Side-chain replacements in a nanobody against a Deinococcus DsrE/DsrF-like protein

The starting design was a nanobody modelled against helices and adjoining loops of its target, a DsrE/DsrF-like family protein from Deinococcus. All structures and binding effects described here were predicted, not measured.

Target sequence: MPSLKIAVVIFEDIKRDSGRVYRALITAEELIEAGEDVTVVFDGSGTESLAAVLDPDSRLHTLFERIRPHVRGACKHCARSHRVADVTEAAGIALLSEYKQHASLPALVREGYTVLTF

Starting design: QVQLQESGGGLVQAGGSLRLSCTVSGRTSSNAIMGWFRQAAGKGREFVAAMFSKTGTTYHTDSVKGRFTISKDSAKNTMYLQMNSLKPEDTAVYYCAHLDLSSSRLSGDGRANWGQGTQVTVSS

Here is the predicted structure of the unmutated complex.
Amino acid sequence: MPSLKIAVVIFEDIKRDSGRVYRALITAEELIEAGEDVTVVFDGSGTESLAAVLDPDSRLHTLFERIRPHVRGACKHCARSHRVADVTEAAGIALLSEYKQHASLPALVREGYTVLTF
Amino acid sequence: QVQLQESGGGLVQAGGSLRLSCTVSGRTSSNAIMGWFRQAAGKGREFVAAMFSKTGTTYHTDSVKGRFTISKDSAKNTMYLQMNSLKPEDTAVYYCAHLDLSSSRLSGDGRANWGQGTQVTVSS
């Protein structure tokens, strides 16, 4: 059967709704385990969620590390405005600036991804 | 506060090697990233390599994979960047950084502390 192409885009702030961030990560994990083509983007307030889950003491850290190889990056403008750009880069996670300093969601669609937003 | 001091920079011919050192003092966090960044003249600062203090996991930007290795000596509170097969495009000021990963609740923002930098110049 043909592989799905899924982009999981995480907007949710873990401080506001950690359950929604969890649902995004476990959805990515399910698709990865199924052998699908998965890419993950942190955008908006989700850039703060990325910084939070990088902490080994985060309850979501282990789950994040399992899906980390599929992380495409984080929106550059958003990471800067949320003051997490340095930690994002230091973790080896790309800062995406494809459109006016932002990650480009239309580019994901053009690459053939179905976009799920959280 | 965390204090960082880089050393080991210098002039080297293409194909050569250098080892940079970053001595860390002050109040460090086990939940931190220790990293190397570089800034070439007229360009922005870019990521080179990082090590997660708690797990020892390392990451390298693609252009240095296989050539640069980050490591640490915990007894000396020193982080190293071994740079092999150096190229002219590696010429830059190299900065050591300590980035606190603690939850954003109190210290809040993944706060970075930077060293003063050490110059690496690779001649052809």

Numbering ran sequentially along each chain, not by an antibody scheme. The binder's Ile33, Phe37, Phe47, Ala50 and Leu99 covered a helical target patch spanning Asp86 to Ala91, while its Arg45 formed a salt bridge with Asp86. All three binding loops (CDR1 to CDR3) also reached the target's Leu54 to Asp57. This design served as the first lead.

Design 1. Ile33→Tyr, Thr55→Lys and Leu99→Lys were combined. Ile33 had rested on target Ala90 and Ala91, Thr55 had grazed Pro56, and Leu99 had covered Asp86 and Val87. With these replacements, the binder's predicted hold loosened greatly. No reliable pose emerged; crowding at 33 or burying a charge at 99 may have contributed.

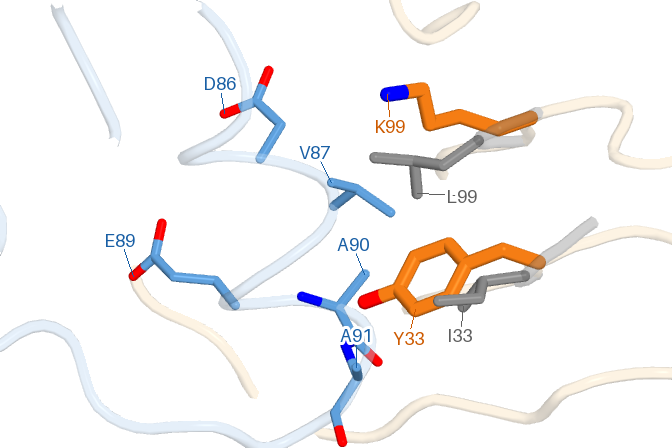
Leu99→Lys and Ile33→Tyr overlaid on the earlier pose near target Asp86, Val87 and Ala90, with old side chains gray, new ones orange and target residues blue. Here and below, any dashes link polar atoms that lie close in one sampled model; some don't hold up in repeat predictions, and the text doesn't count them.

Design 2. Thr58→Pro altered a CDR2 residue with no lasting target contact. It yielded a binder predicted to be about equivalent to the current lead. Proline made no steady contact either, and the backbone apparently tolerated its rigid ring.

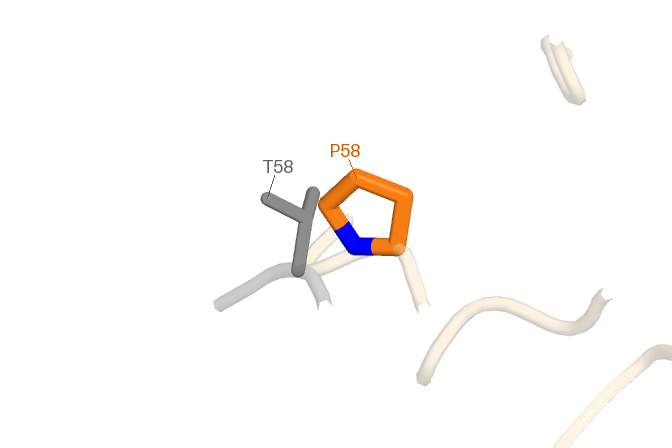
Thr58→Pro, with no target residue near enough to draw.

Design 3. Leu99→Tyr changed the CDR3 residue lying on target Asp86 and Val87. The variant was predicted to associate far more readily and became the current lead. Tyrosine kept both partners, probably covering them better with its broad ring. Elsewhere, binder Arg45 gained a salt bridge to Glu89 and the Ala112 backbone a hydrogen bond to Asp86, while binder Tyr59 lost its bond to Arg68.

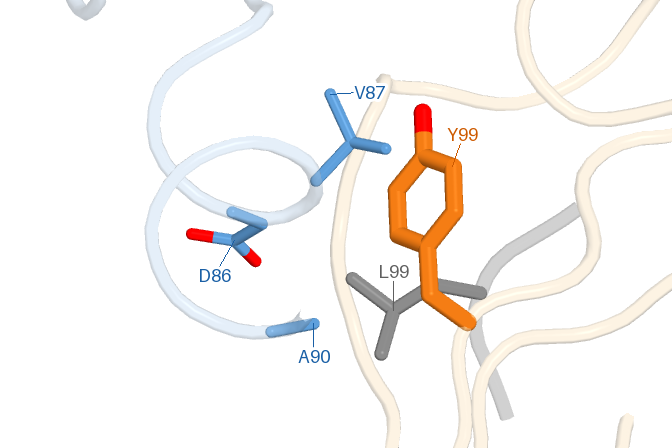
Leu99→Tyr beside target Asp86, Val87 and Ala90.

Design 4. Tyr59→Gln replaced a CDR2 residue that hydrogen-bonded to target Glu65 and lay against Arg68. This binder was a far weaker predicted hit than the current lead. Glutamine touched target Gly92 instead, and binder Arg45 lost its bridge to Glu89. The shorter side chain probably could not reproduce tyrosine's reach and flat face.

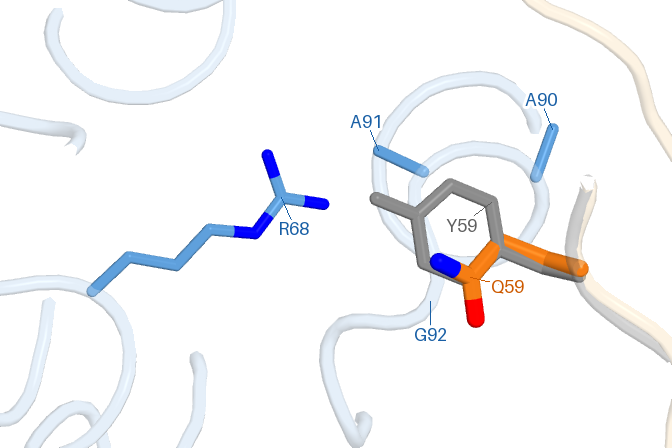
Tyr59→Gln near target Arg68 and Gly92, with the old binder overlaid on the new pose.

Design 5. Asn31→Tyr altered the CDR1 residue hydrogen-bonded to target Asp55. With this replacement, the modelled hold loosened sharply. The binder could not be placed with confidence, but a bulky ring plausibly fitted this acidic loop less well than a compact amide.

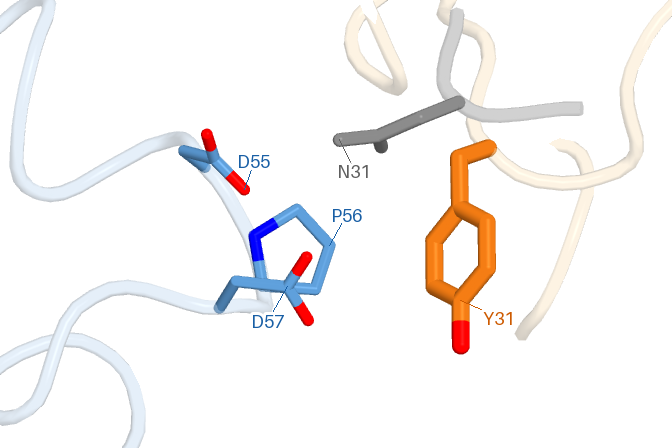
Asn31→Tyr beside target Asp55, Pro56 and Asp57.

Design 6. Leu101→Asp, Gly108→Arg and Gly110→Asp all fell in CDR3. Leu101 had lightly touched target Leu54 to Pro56 and Val87, the Gly108 backbone had hydrogen-bonded to Arg83, and Gly110 had brushed Arg83 and Asp86. Together they yielded a far looser predicted binder, without a dependable pose. Repulsion between the new aspartates and target Asp55 and Asp86 was one possible cause.

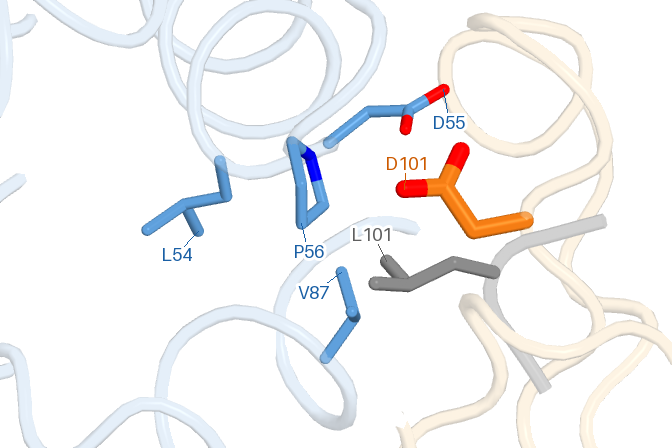
Leu101→Asp beside target Leu54, Asp55, Pro56 and Val87.

Design 7. Ala50→Gln, Phe52→Trp and Thr55→Ser changed CDR2. Ala50 had grazed target Ala90, Phe52 had met Leu54 and Pro56, and Thr55 had rested on Pro56. The variant was predicted to associate far less readily than the current lead. Its placement was uncertain, though the two enlarged side chains may have lacked room.

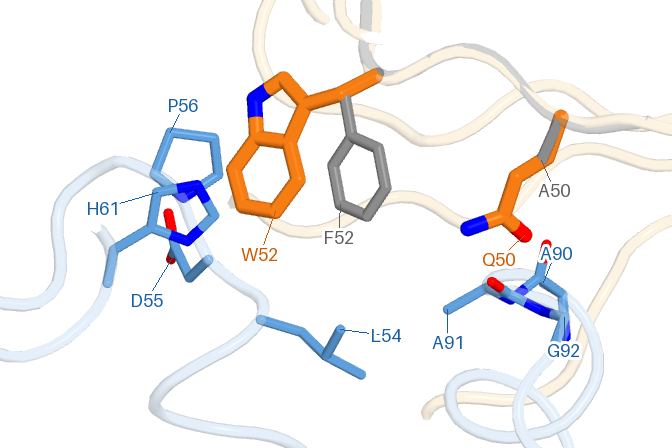
Phe52→Trp and Ala50→Gln overlaid on the earlier pose near target Leu54, Pro56 and Ala90.

Design 8. Phe52→Tyr added a hydroxyl to the ring contacting target Leu54 and Pro56. The result was a predicted hit comparable to the current lead, and was not carried forward. Tyrosine kept those contacts, reached target His61 and hydrogen-bonded to Glu65, Arg68 and the Leu54 backbone. The new bonds perhaps only repaid the cost of displacing water.

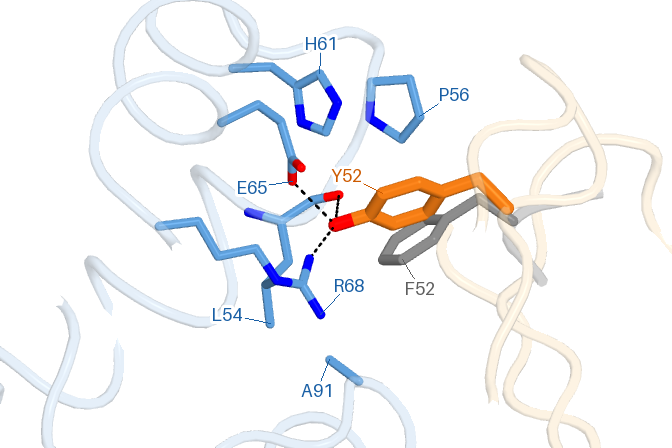
Phe52→Tyr among target Leu54, Pro56, His61, Glu65 and Arg68.

Design 9. Ser107→Gly removed a CDR3 side chain with no persistent target contact. With it, the predicted hold tightened, and this design became the current lead. Glycine also lacked a steady partner, so contacts did not explain the gain.

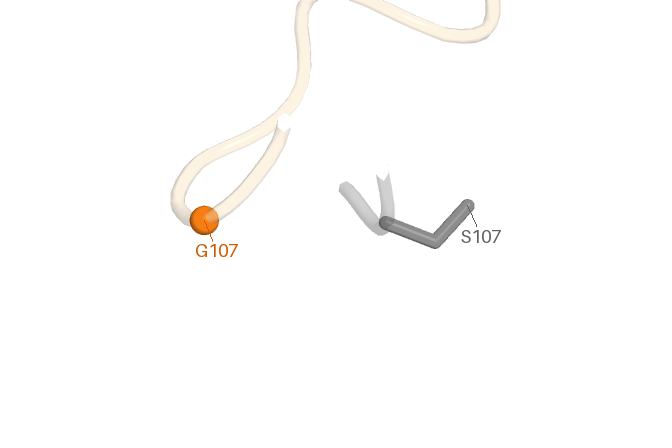
Ser107→Gly, with the old binder overlaid on the new pose and no target residue close enough to show.

Design 10. Asn31→Ile, Ile33→Met and Leu101→Pro came together. Asn31 and Leu101 had engaged target Asp55, and Ile33 had covered Ala90 and Ala91. Applied to the current lead, they yielded a much looser predicted binder. No trustworthy pose resulted. Isoleucine's inability to hydrogen-bond through its side chain, methionine's length or proline's stiffness could each have mattered.

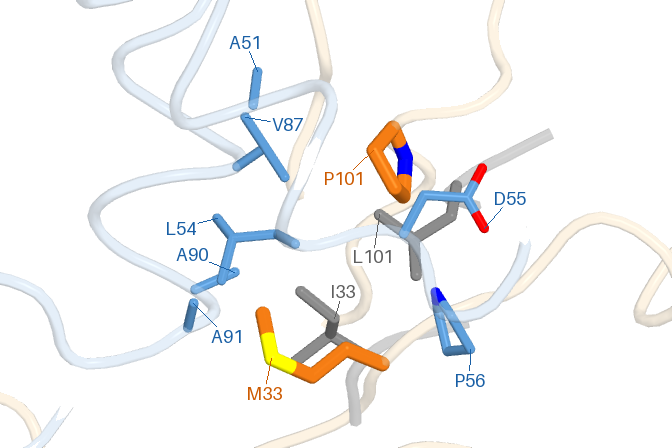
Ile33→Met and Leu101→Pro overlaid on the earlier pose near target Asp55, Ala90 and Ala91.

Design 11. Tyr59→Arg replaced the partner of target Glu65 and Arg68. The variant was predicted to associate less readily than the current lead. Arginine still lay against Arg68 but lost the Glu65 bond, and the neighbouring positive charges probably repelled each other.

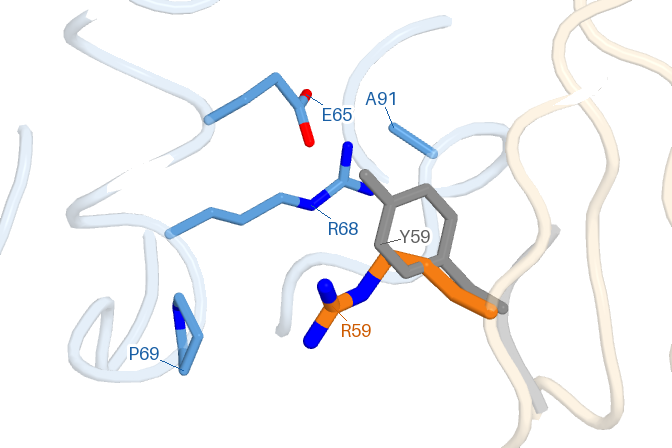
Tyr59→Arg beside target Glu65 and Arg68.

Design 12. Asn31→Ser, Ile33→Leu and Gly110→Phe were combined. Asn31 had bonded to target Asp55, Ile33 had covered Ala90 and Ala91, and Gly110 had skimmed Arg83 and Asp86. This binder was a far weaker predicted hit than the current lead. Leucine kept both alanines and phenylalanine reached target Ala51, Val84 and Val87, but serine only brushed Asp55 and Asp57, and binder Ala112 left Asp86. Lost hydrogen bonds may have outweighed the added packing.

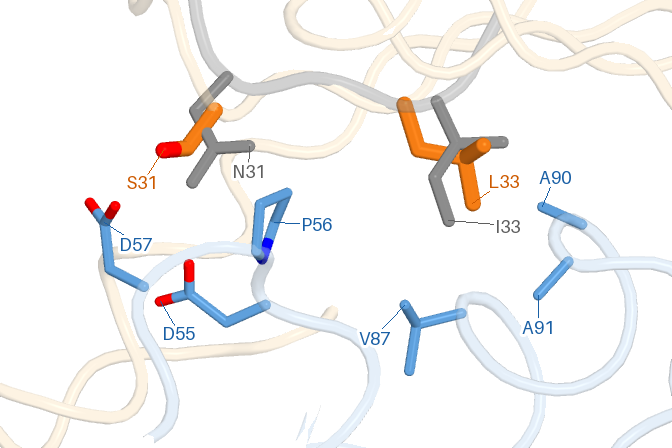
Ile33→Leu and Asn31→Ser near target Asp55, Asp57, Ala90 and Ala91.

Design 13. Tyr59→Ser, Leu101→Ile and Arg111→Gly were made together. Tyr59 had engaged target Glu65 and Arg68, Leu101 had met Asp55, and Arg111 had grazed Asp86. With these replacements, the computed hold loosened greatly, leaving no credible pose. Losing the ring at 59 was a likely contributor, given designs 4 and 11.

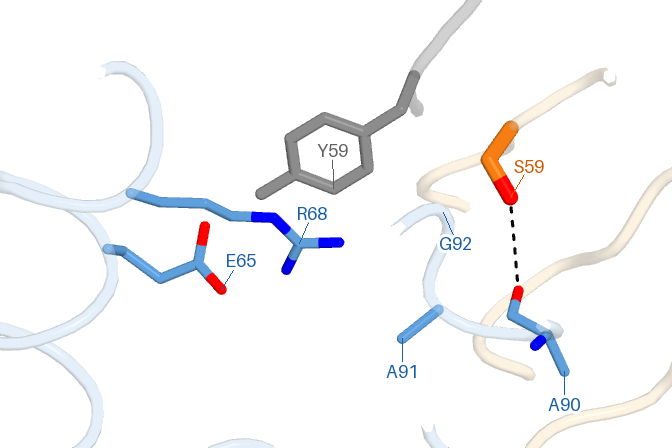
Tyr59→Ser near target Glu65 and Arg68.

Design 14. Ile33→Val shortened the side chain lying on target Ala90 and Ala91. It yielded a looser predicted binder than the current lead. Valine reached only Ala90, and although binder Phe52 picked up Ala91, isoleucine's extra carbon apparently filled the space better.

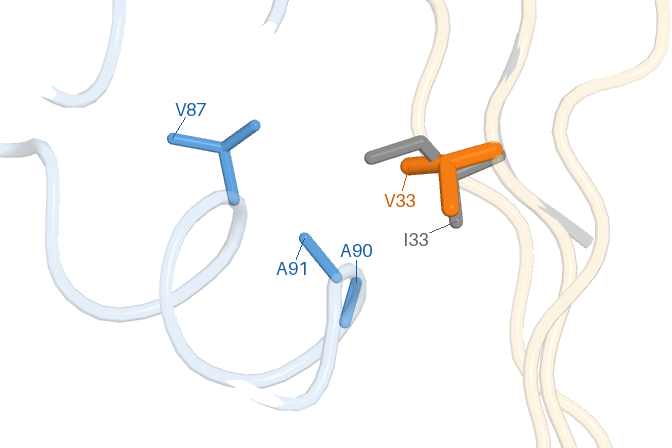
Ile33→Val beside target Val87, Ala90 and Ala91.

Design 15. Tyr99→Phe, Ser104→Ala and Arg111→Trp altered CDR3. Tyr99 had covered target Asp86 and Val87, Ser104 had lacked a steady partner, and Arg111 had brushed Asp86. The variant was predicted to associate more readily and became the current lead. In a shifted pose, Phe99 added target Ala90, Trp111 rested on Val87, and Ala104 remained free. Binder Asn31 gained a hydrogen bond to Asp57, while binder Phe37 traded Glu89 and Ala90 for Asp86. Broader nonpolar coverage probably helped, although no replacement was tested alone.

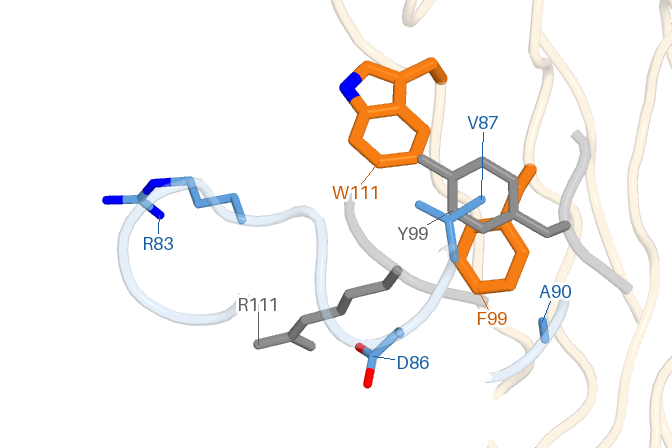
Tyr99→Phe and Arg111→Trp beside target Arg83, Asp86, Val87 and Ala90.

Design 15 was the best overall, with a confidently modelled interface and far better predicted binding than the start. It carried Leu99→Phe, Ser104→Ala, Ser107→Gly and Arg111→Trp.

Final design: QVQLQESGGGLVQAGGSLRLSCTVSGRTSSNAIMGWFRQAAGKGREFVAAMFSKTGTTYHTDSVKGRFTISKDSAKNTMYLQMNSLKPEDTAVYYCAHFDLSSARLGGDGWANWGQGTQVTVSS

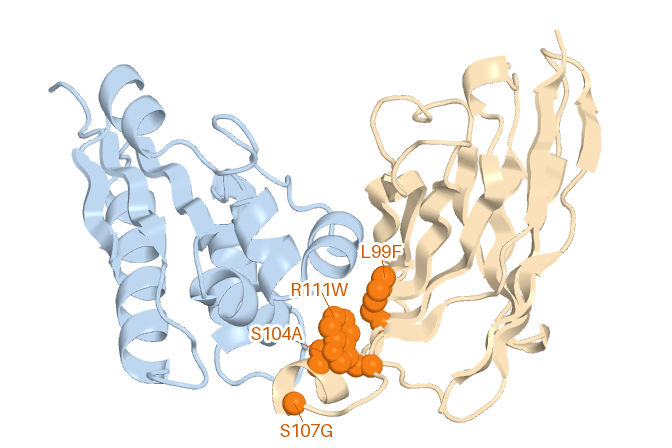
The final complex, with the target pale blue, the binder pale orange and side chains differing from the start as orange spheres.

Overall, the predictions favored nonpolar cover over the target's Asp86 to Ala91: an aromatic ring at binder position 99, isoleucine at 33 and possibly tryptophan at 111, supported by framework Phe37, Phe47 and the Arg45 salt bridge. Target Asp55 took polar partners, finally binder Asn31, Ser102 and Arg105, with Leu101 packed alongside. The models also preferred tyrosine at 59 and glycine at 107, and accepted phenylalanine or tyrosine at 52. They disfavored a bulky ring at 31, a shorter side chain at 33, and glutamine or arginine at 59. Less certainly, because the evidence came from combined replacements, they argued against charges at 99, 101 and 110 or much added bulk at 50 and 52.